Interviewer: The target is a DUF2116 family Zn-ribbon domain-containing protein from Flammeovirga.

Target sequence: MIHKTCLACNTKIIKGRSDRKFCSESCRATYNYNLRKVKNNGITIHQEILKKNNKILKQLVPNGHGTIRKKLASELGYNFNYFTHFYKTNKGIYYFCYDFGFQPITKGSAEKMLVVQWQNYMERQQFDPWSRVVK

Starting minibinder: MSEEMRETLETILEIAAILKRKYPDNEKIQNNVDDAIALANFLLRFGPQEQPIRVLISTIREVIRLVRAAQ

Co-folded model of the target and the binder:
Amino acid sequence: MIHKTCLACNTKIIKGRSDRKFCSESCRATYNYNLRKVKNNGITIHQEILKKNNKILKQLVPNGHGTIRKKLASELGYNFNYFTHFYKTNKGIYYFCYDFGFQPITKGSAEKMLVVQWQNYMERQQFDPWSRVVK
Amino acid sequence: MSEEMRETLETILEIAAILKRKYPDNEKIQNNVDDAIALANFLLRFGPQEQPIRVLISTIREVIRLVRAAQ
């Protein structure tokens, strides 16, 4: 290891100190930009899915209370595999993407979503993931 | 949003209201008309967007098919 290569462009670094990592400030800036982008990729993907879900509910049910068909939400790109948190009631579970969520219901032959806005009293719910852990 | 598009969306809402009254017991018509109402109101509030417009057009085509089948 007599010399180093630039981390961004792989050009040999002949001049400068032996601990130099980049051949230019432009290469350093590009490398750091790409590193931050890769580091946040998983978080960003999930955030975008959750924000799209939230936007669909807010735009279709702006009053924070109403029913829409599952089919309509699906056609707009709602992803039912992703939610931030839930609220349990006697009648079922509300799945939230941030401040808007839905309870799955059926009316007649149609699968529907009872859309609600998050309310302060829902913060009182206590959930223990370990309640299902067996010895 | 153009005035022409706004008038079109408002006309769809008027037609939707008529269809809901005319076919009160037809579940498929009711569901698809409700979808069209939700989409039209969305577009009126937030402006035109490609995917909601595409879904609205598809929904209207389904309503037409269902109404023809009910006659």

Designer: Every structure and effect here comes from a computational prediction, and none has been confirmed by experiment.

Interviewer: What does D35E/A38G/L39M do in the binder's second helix?

Designer: Predicted affinity is far lower, so the starting design remains our reference, the best so far. There, binder Asp35 forms a salt bridge with target Arg69, Ala38 grazes target Leu60 and Leu72, and Leu39 rests against target Leu72 and Leu76. The variant cannot be placed reliably. Glycine may weaken the helix, or the longer side chains may fit poorly.

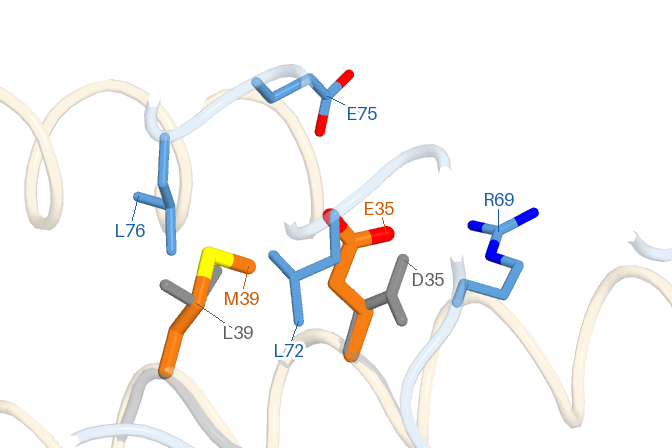
D35E and L39M overlaid on the reference pose, with old side chains gray, new ones orange, and target Arg69, Leu72, Glu75 and Leu76 blue. The close-ups each come from a single predicted structure, whose polar contacts are dashed; the text follows the consensus of the predictions, so the two can differ.

Interviewer: And E27Y alone, earlier in that helix?

Designer: It is predicted to bind far worse. Binder Glu27 hydrogen-bonds to the backbone and side chain of Ser109, in a target loop. With tyrosine, no convincing complex emerges. A bulky ring probably cannot reproduce the way a carboxylate accepts those bonds.

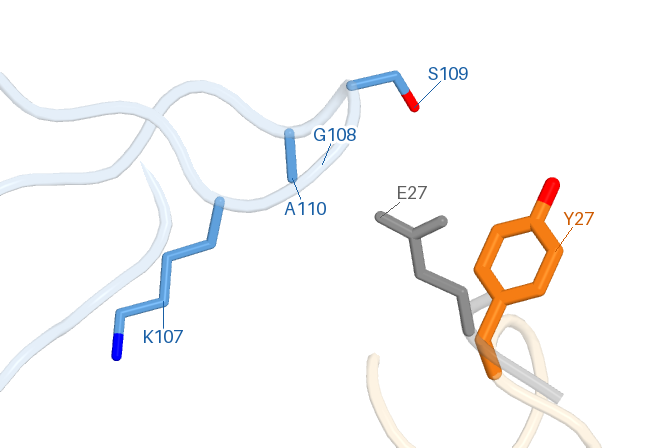
E27Y beside target Lys107, Gly108, Ser109 and Ala110.

Interviewer: How does E27H/D35E/F42S fare?

Designer: This step is predicted to destabilize the complex greatly. It alters the binder's partners for target Ser109 and Arg69, and removes the Phe42 ring that lies against target Gln59 and Leu60. The new arrangement is too uncertain to interpret, and the blame cannot be divided.

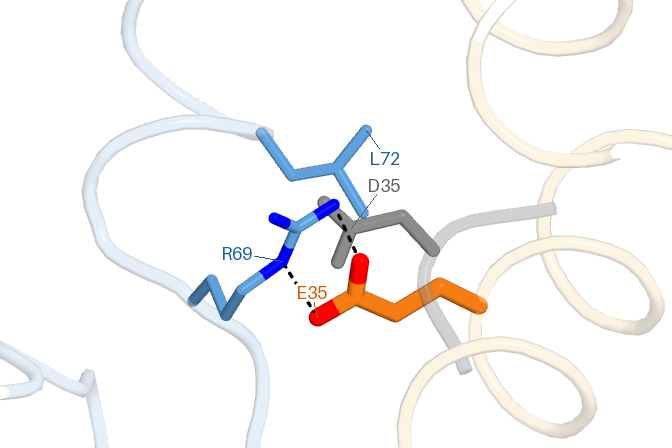
D35E with target Arg69 and Leu72.

Interviewer: What about E27G/A38E/Q51S?

Designer: Predicted affinity is much lower, with no dependable placement. Glycine has no side chain to offer target Ser109, and binder Glu38 would bring a charge near target leucines. In the third helix, binder Gln51 hydrogen-bonds to the backbone of target Glu75, which serine may be too short to reach. Any of these could contribute.

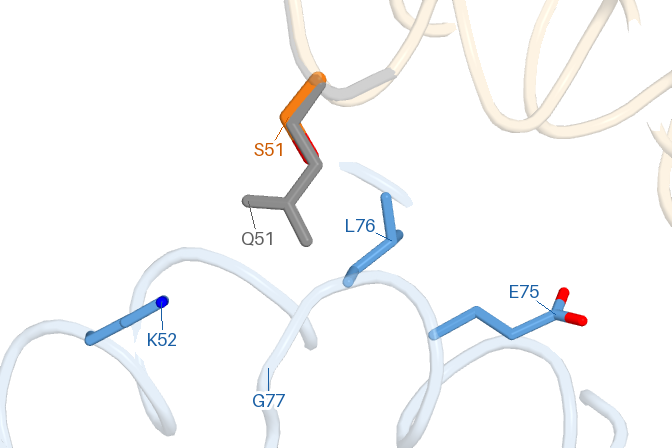
Q51S overlaid on the reference pose, near target Lys52, Glu75 and Leu76.

Interviewer: What happens with N31H/N32R/F42W?

Designer: That variant is predicted to bind worse. Binder His31 loses the hydrogen bond Asn31 makes to target Lys112. Binder Arg32 puts a positive charge beside target Arg69, where Asn32 offers a hydrogen bond, and binder Glu27 lets go of target Ser109. The tryptophan does reach further, touching target Ile56 and Leu76 and bonding to Gln59, and binder Gln49 and Gln51 gain hydrogen bonds. The losses apparently outweigh these gains.

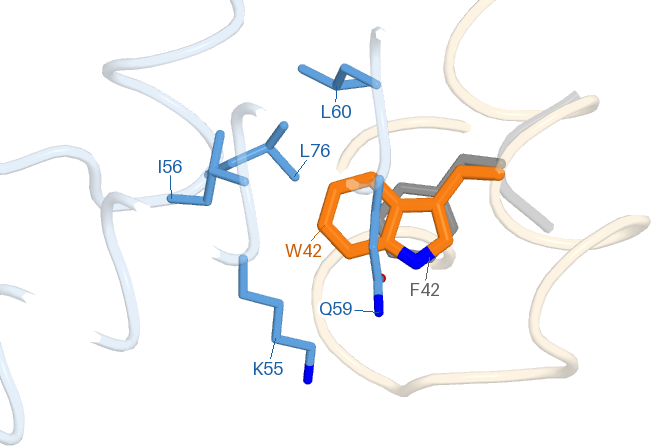
F42W among target Ile56, Gln59, Leu60 and Leu76.

Interviewer: And L39W/F42R/Q51M?

Designer: Predicted affinity is far lower, and the binding geometry is unresolved. Tryptophan may crowd target Leu72 and Leu76, arginine would put a charge near target Leu60, and methionine cannot donate glutamine's hydrogen bond to target Glu75.

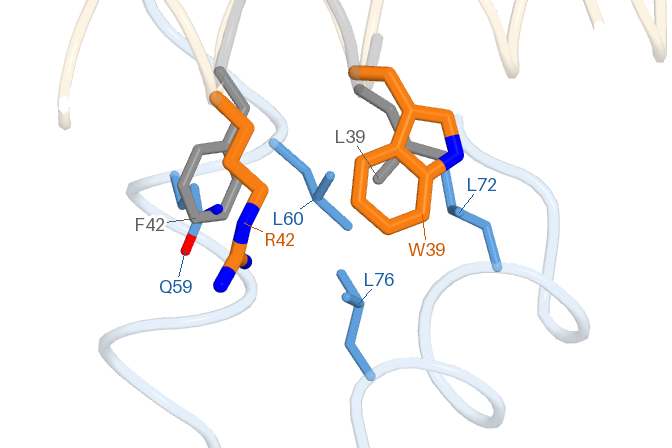
F42R and L39W with target Gln59, Leu60, Leu72 and Leu76.

Interviewer: Where does E27S/N32V/F42Y land?

Designer: It is predicted to bind much worse, without settling into a credible pose. Serine shortens the reach toward target Ser109, valine's side chain cannot hydrogen-bond to target Arg69, and tyrosine adds a hydroxyl near target Gln59 and Leu60. Their separate effects are unknown.

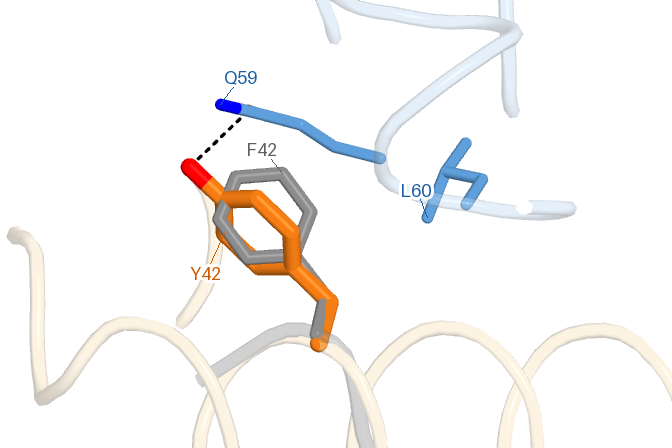
F42Y beside target Gln59 and Leu60.

Interviewer: What does Q51R do alone?

Designer: Predicted affinity is higher, and this becomes the reference. Like glutamine, binder Arg51 hydrogen-bonds to the backbone of target Glu75 and leans on target Leu76, a role that suits a long chain with a donor at its tip. It also approaches the positive charge of target Lys52, so the contacts do not explain the gain.

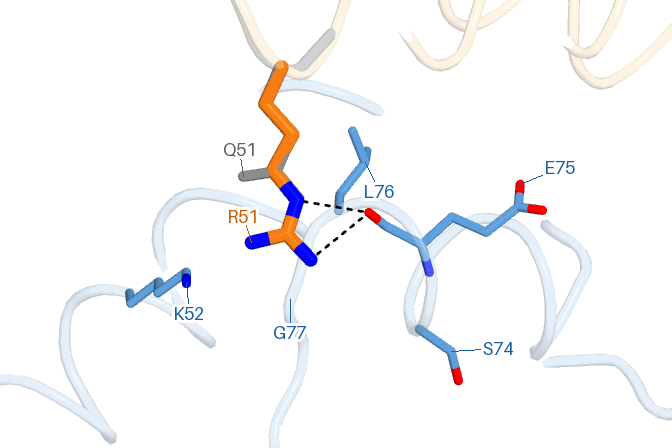
Q51R with target Lys52, Glu75 and Leu76.

Interviewer: From there, what about D35L/F42I/R51V?

Designer: It is predicted to destabilize the complex severely, leaving no trustworthy pose. Leucine cannot form the salt bridge to target Arg69, nor valine the hydrogen bond to target Glu75, while isoleucine presents a different shape to target Gln59. Losing those polar links is a plausible cause.

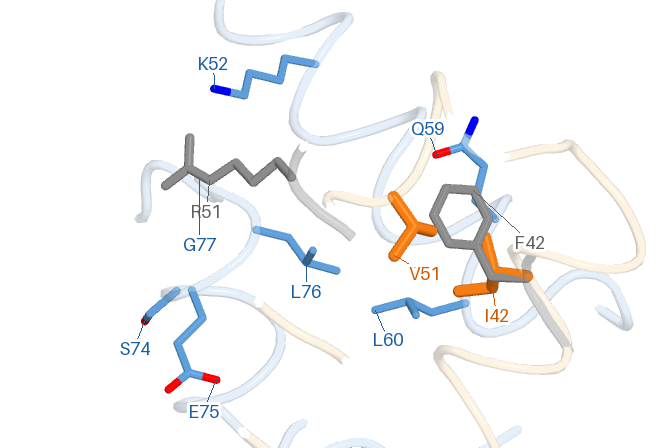
R51V and F42I overlaid on the reference pose, near target Gln59, Leu60, Glu75 and Leu76.

Interviewer: How about E3Q/A36V/F42M?

Designer: This design is predicted to bind far better and becomes the reference, keeping Arg51. Binder Met42 touches target Gln59, as phenylalanine does, and Gln49 in a binder loop gains a hydrogen bond to that same residue. Binder positions 3 and 36, in the first and second helices, have no consistent target contact before or after. Flexible methionine may fit more easily, or valine may adjust the binder's own packing, but no single change can take the credit.

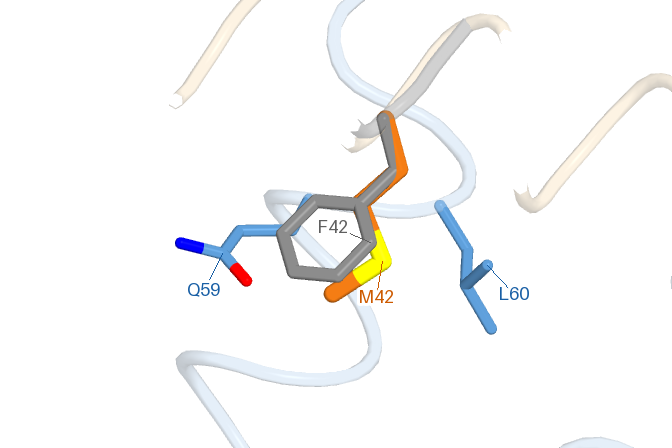
F42M beside target Gln59 and Leu60.

Interviewer: What follows from R51L?

Designer: Predicted affinity is essentially unchanged, so the reference keeps arginine. Leucine still contacts target Leu76, but gives up both the bond to target Glu75 and the like-charge encounter with target Lys52. Those effects may cancel, or the nonpolar contact may be what matters most.

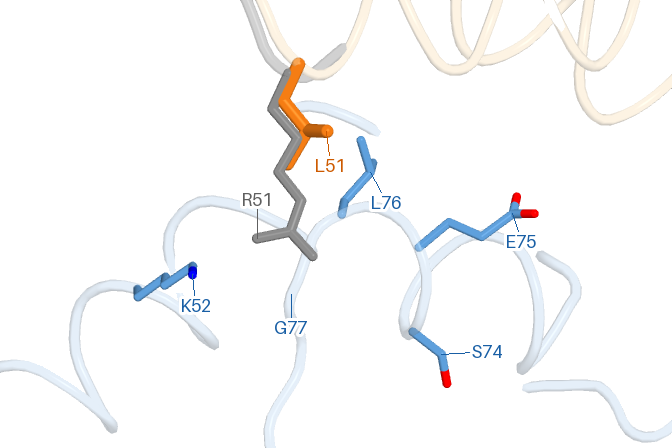
R51L with target Lys52, Glu75 and Leu76.

Interviewer: And N31I, in the second helix?

Designer: It is predicted to bind worse. Isoleucine stays against target Arg69 but loses asparagine's hydrogen bond to target Lys112. Since this change stands alone, it suggests that the amide's ability to accept a bond adds something nonpolar contact cannot replace.

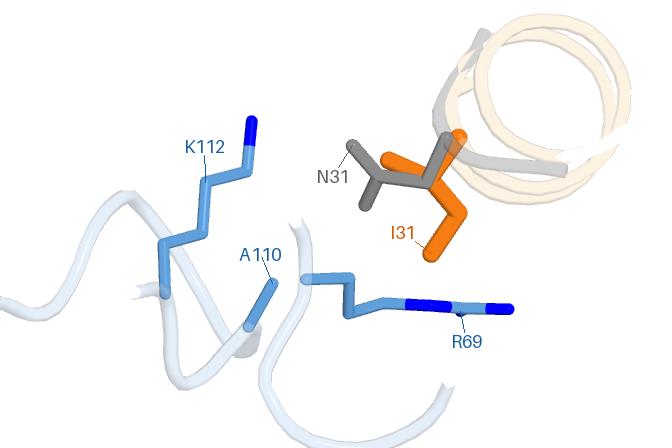
N31I near target Arg69, Ala110 and Lys112.

Interviewer: What comes of E27T/D35I/F46N?

Designer: Predicted affinity is much lower. Binder Thr27 no longer holds target Ser109, and Ile35 touches target Arg69, Lys71 and Leu72 without a salt bridge. Binder Asn46 keeps phenylalanine's contact with target Gln59. The neighbours rearrange: target Arg69 pairs with binder Asp34 and bonds to Asn31 instead of Asn32, while target Lys112 loses its bond. A substitute salt bridge seems insufficient to make up for the original network.

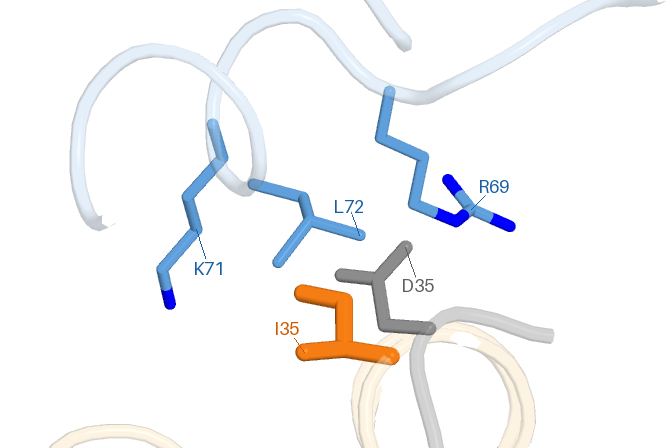
D35I with target Arg69, Lys71 and Leu72.

Interviewer: How does Q49Y fare in the binder's loop?

Designer: It is predicted to destabilize the complex. Glutamine's hydrogen bond to target Gln59 disappears, and tyrosine only brushes target Lys55 and Gln59. Binder Met42 gains contact with target Leu60, but that appears too little to offset the lost bond.

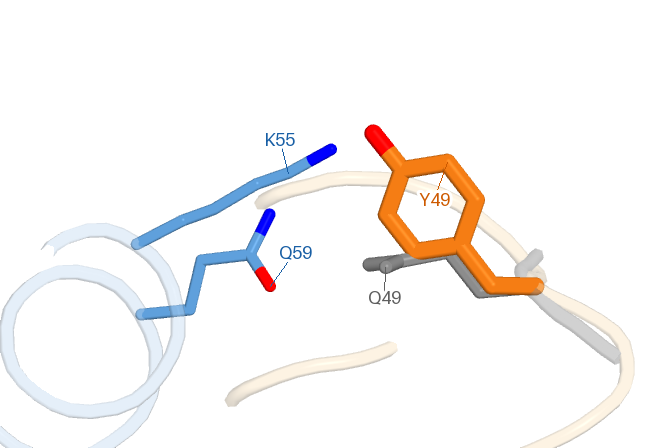
Q49Y beside target Lys55 and Gln59.

Interviewer: What about E27Q/R45A/R51L?

Designer: Predicted affinity is lower. Binder Gln27 loses target Ser109 despite having nearly glutamate's shape, which hints that the charge matters. Binder Ala45 loses arginine's contact with target Pro62, and Leu51 again keeps target Leu76 without the backbone bond. As R51L alone is about neutral, the cost probably lies with one or both of the other changes.

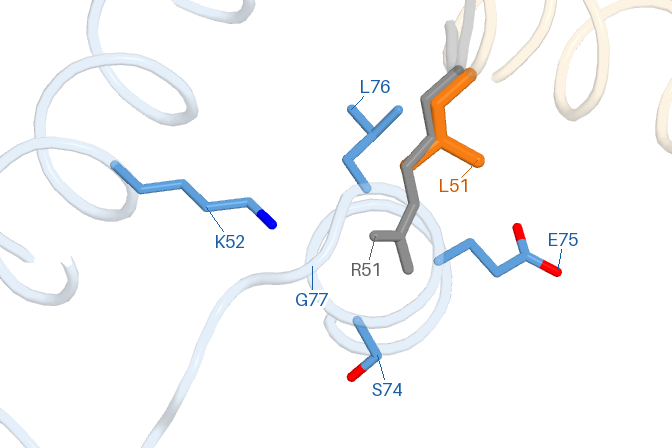
R51L near target Lys52, Glu75 and Leu76.

Interviewer: And D35E by itself?

Designer: It is predicted to bind far worse. Binder Glu35 retains both the salt bridge to target Arg69 and the contact with target Leu72, but its extra methylene comes with a close approach to negatively charged target Glu75. Repulsion or strained geometry is a likely reason. Even a change that conserves charge can be costly, and this one may have contributed to the earlier losses that include it.

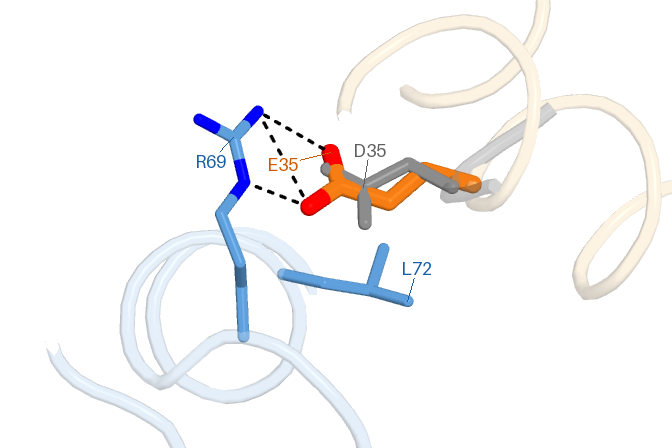
D35E beside target Arg69 and Leu72.

Interviewer: What does E27Y/D35E/P52L give?

Designer: A far lower predicted affinity, with no reliable bound structure. E27Y and D35E are each damaging alone, so this step says little about replacing binder Pro52, which sits against target Leu76 from the third helix.

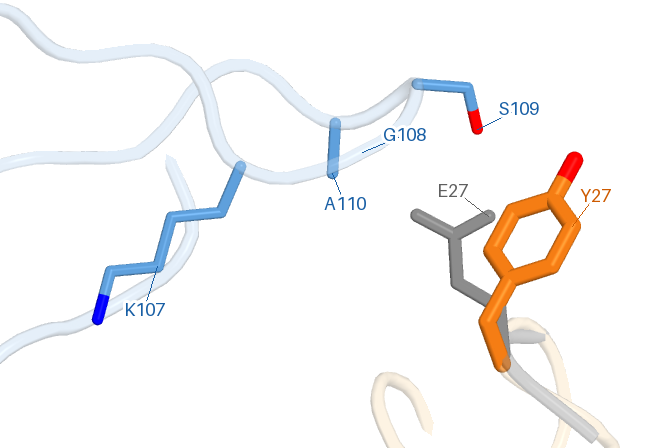
E27Y overlaid on the reference pose, beside target Lys107 through Ala110.

Interviewer: How does E27N/D35E/M42R compare?

Designer: It is predicted to destabilize the complex greatly, and its placement is uncertain. Asparagine is shorter than the glutamate that reaches target Ser109 and lacks its charge, while arginine replaces the neutral methionine beside target Gln59. D35E could account for the loss without either.

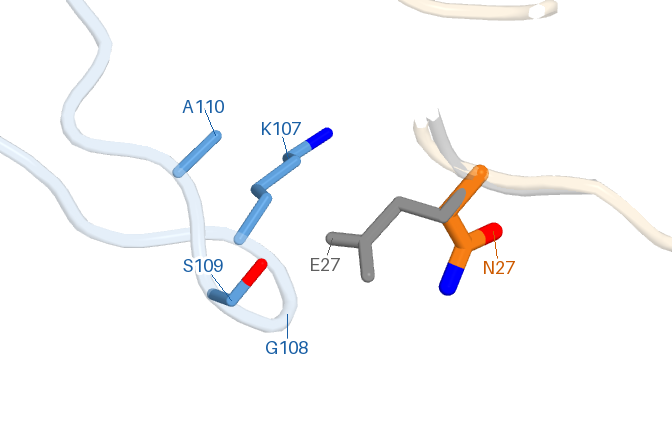
E27N overlaid on the reference pose, beside target Lys107 through Ala110.

Interviewer: Which design is best overall?

Designer: The one carrying E3Q/A36V/F42M/Q51R. It is predicted to bind far better than the start, and its interface is modelled with confidence.

Its sequence is: MSQEMRETLETILEIAAILKRKYPDNEKIQNNVDDVIALANMLLRFGPQERPIRVLISTIREVIRLVRAAQ

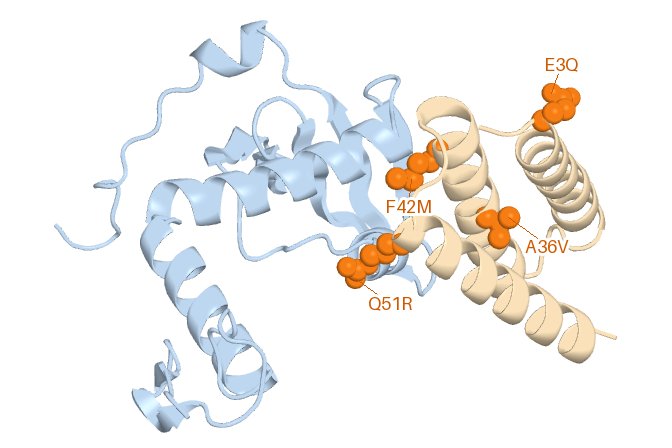
The whole final complex, with the target pale blue, the binder pale orange and the side chains changed by E3Q/A36V/F42M/Q51R as orange spheres.

Interviewer: So what does this target want from a binder?

Designer: The predictions favor a precise polar network along the binder's second helix: Glu27 for target Ser109, Asn31 for target Lys112, and Asn32 and the short acid Asp35 for target Arg69. In the binder's loop, they favor Gln49 bonding to target Gln59. Single changes support positions 27, 31, 35 and 49, while the evidence for 32 comes only from combinations.

Beside that network, the favored design covers target Leu72 and Leu76 with nonpolar binder residues Leu39, Pro52 and Val55. Binder Met42 and Phe46 meet target Gln59, and Arg45 meets target Pro62. Met42 is supported only together with Gln3 and Val36. Binder position 51 has some latitude, with arginine and leucine doing about equally well against target Leu76.

The predictions argue against lengthening binder Asp35, putting a bulky ring in place of Glu27, or trading the amides at 31 and 49 for side chains that lose their hydrogen bonds. More tentatively, they disfavor removing the charge at 27 or 35, or placing a positive charge beside target Arg69.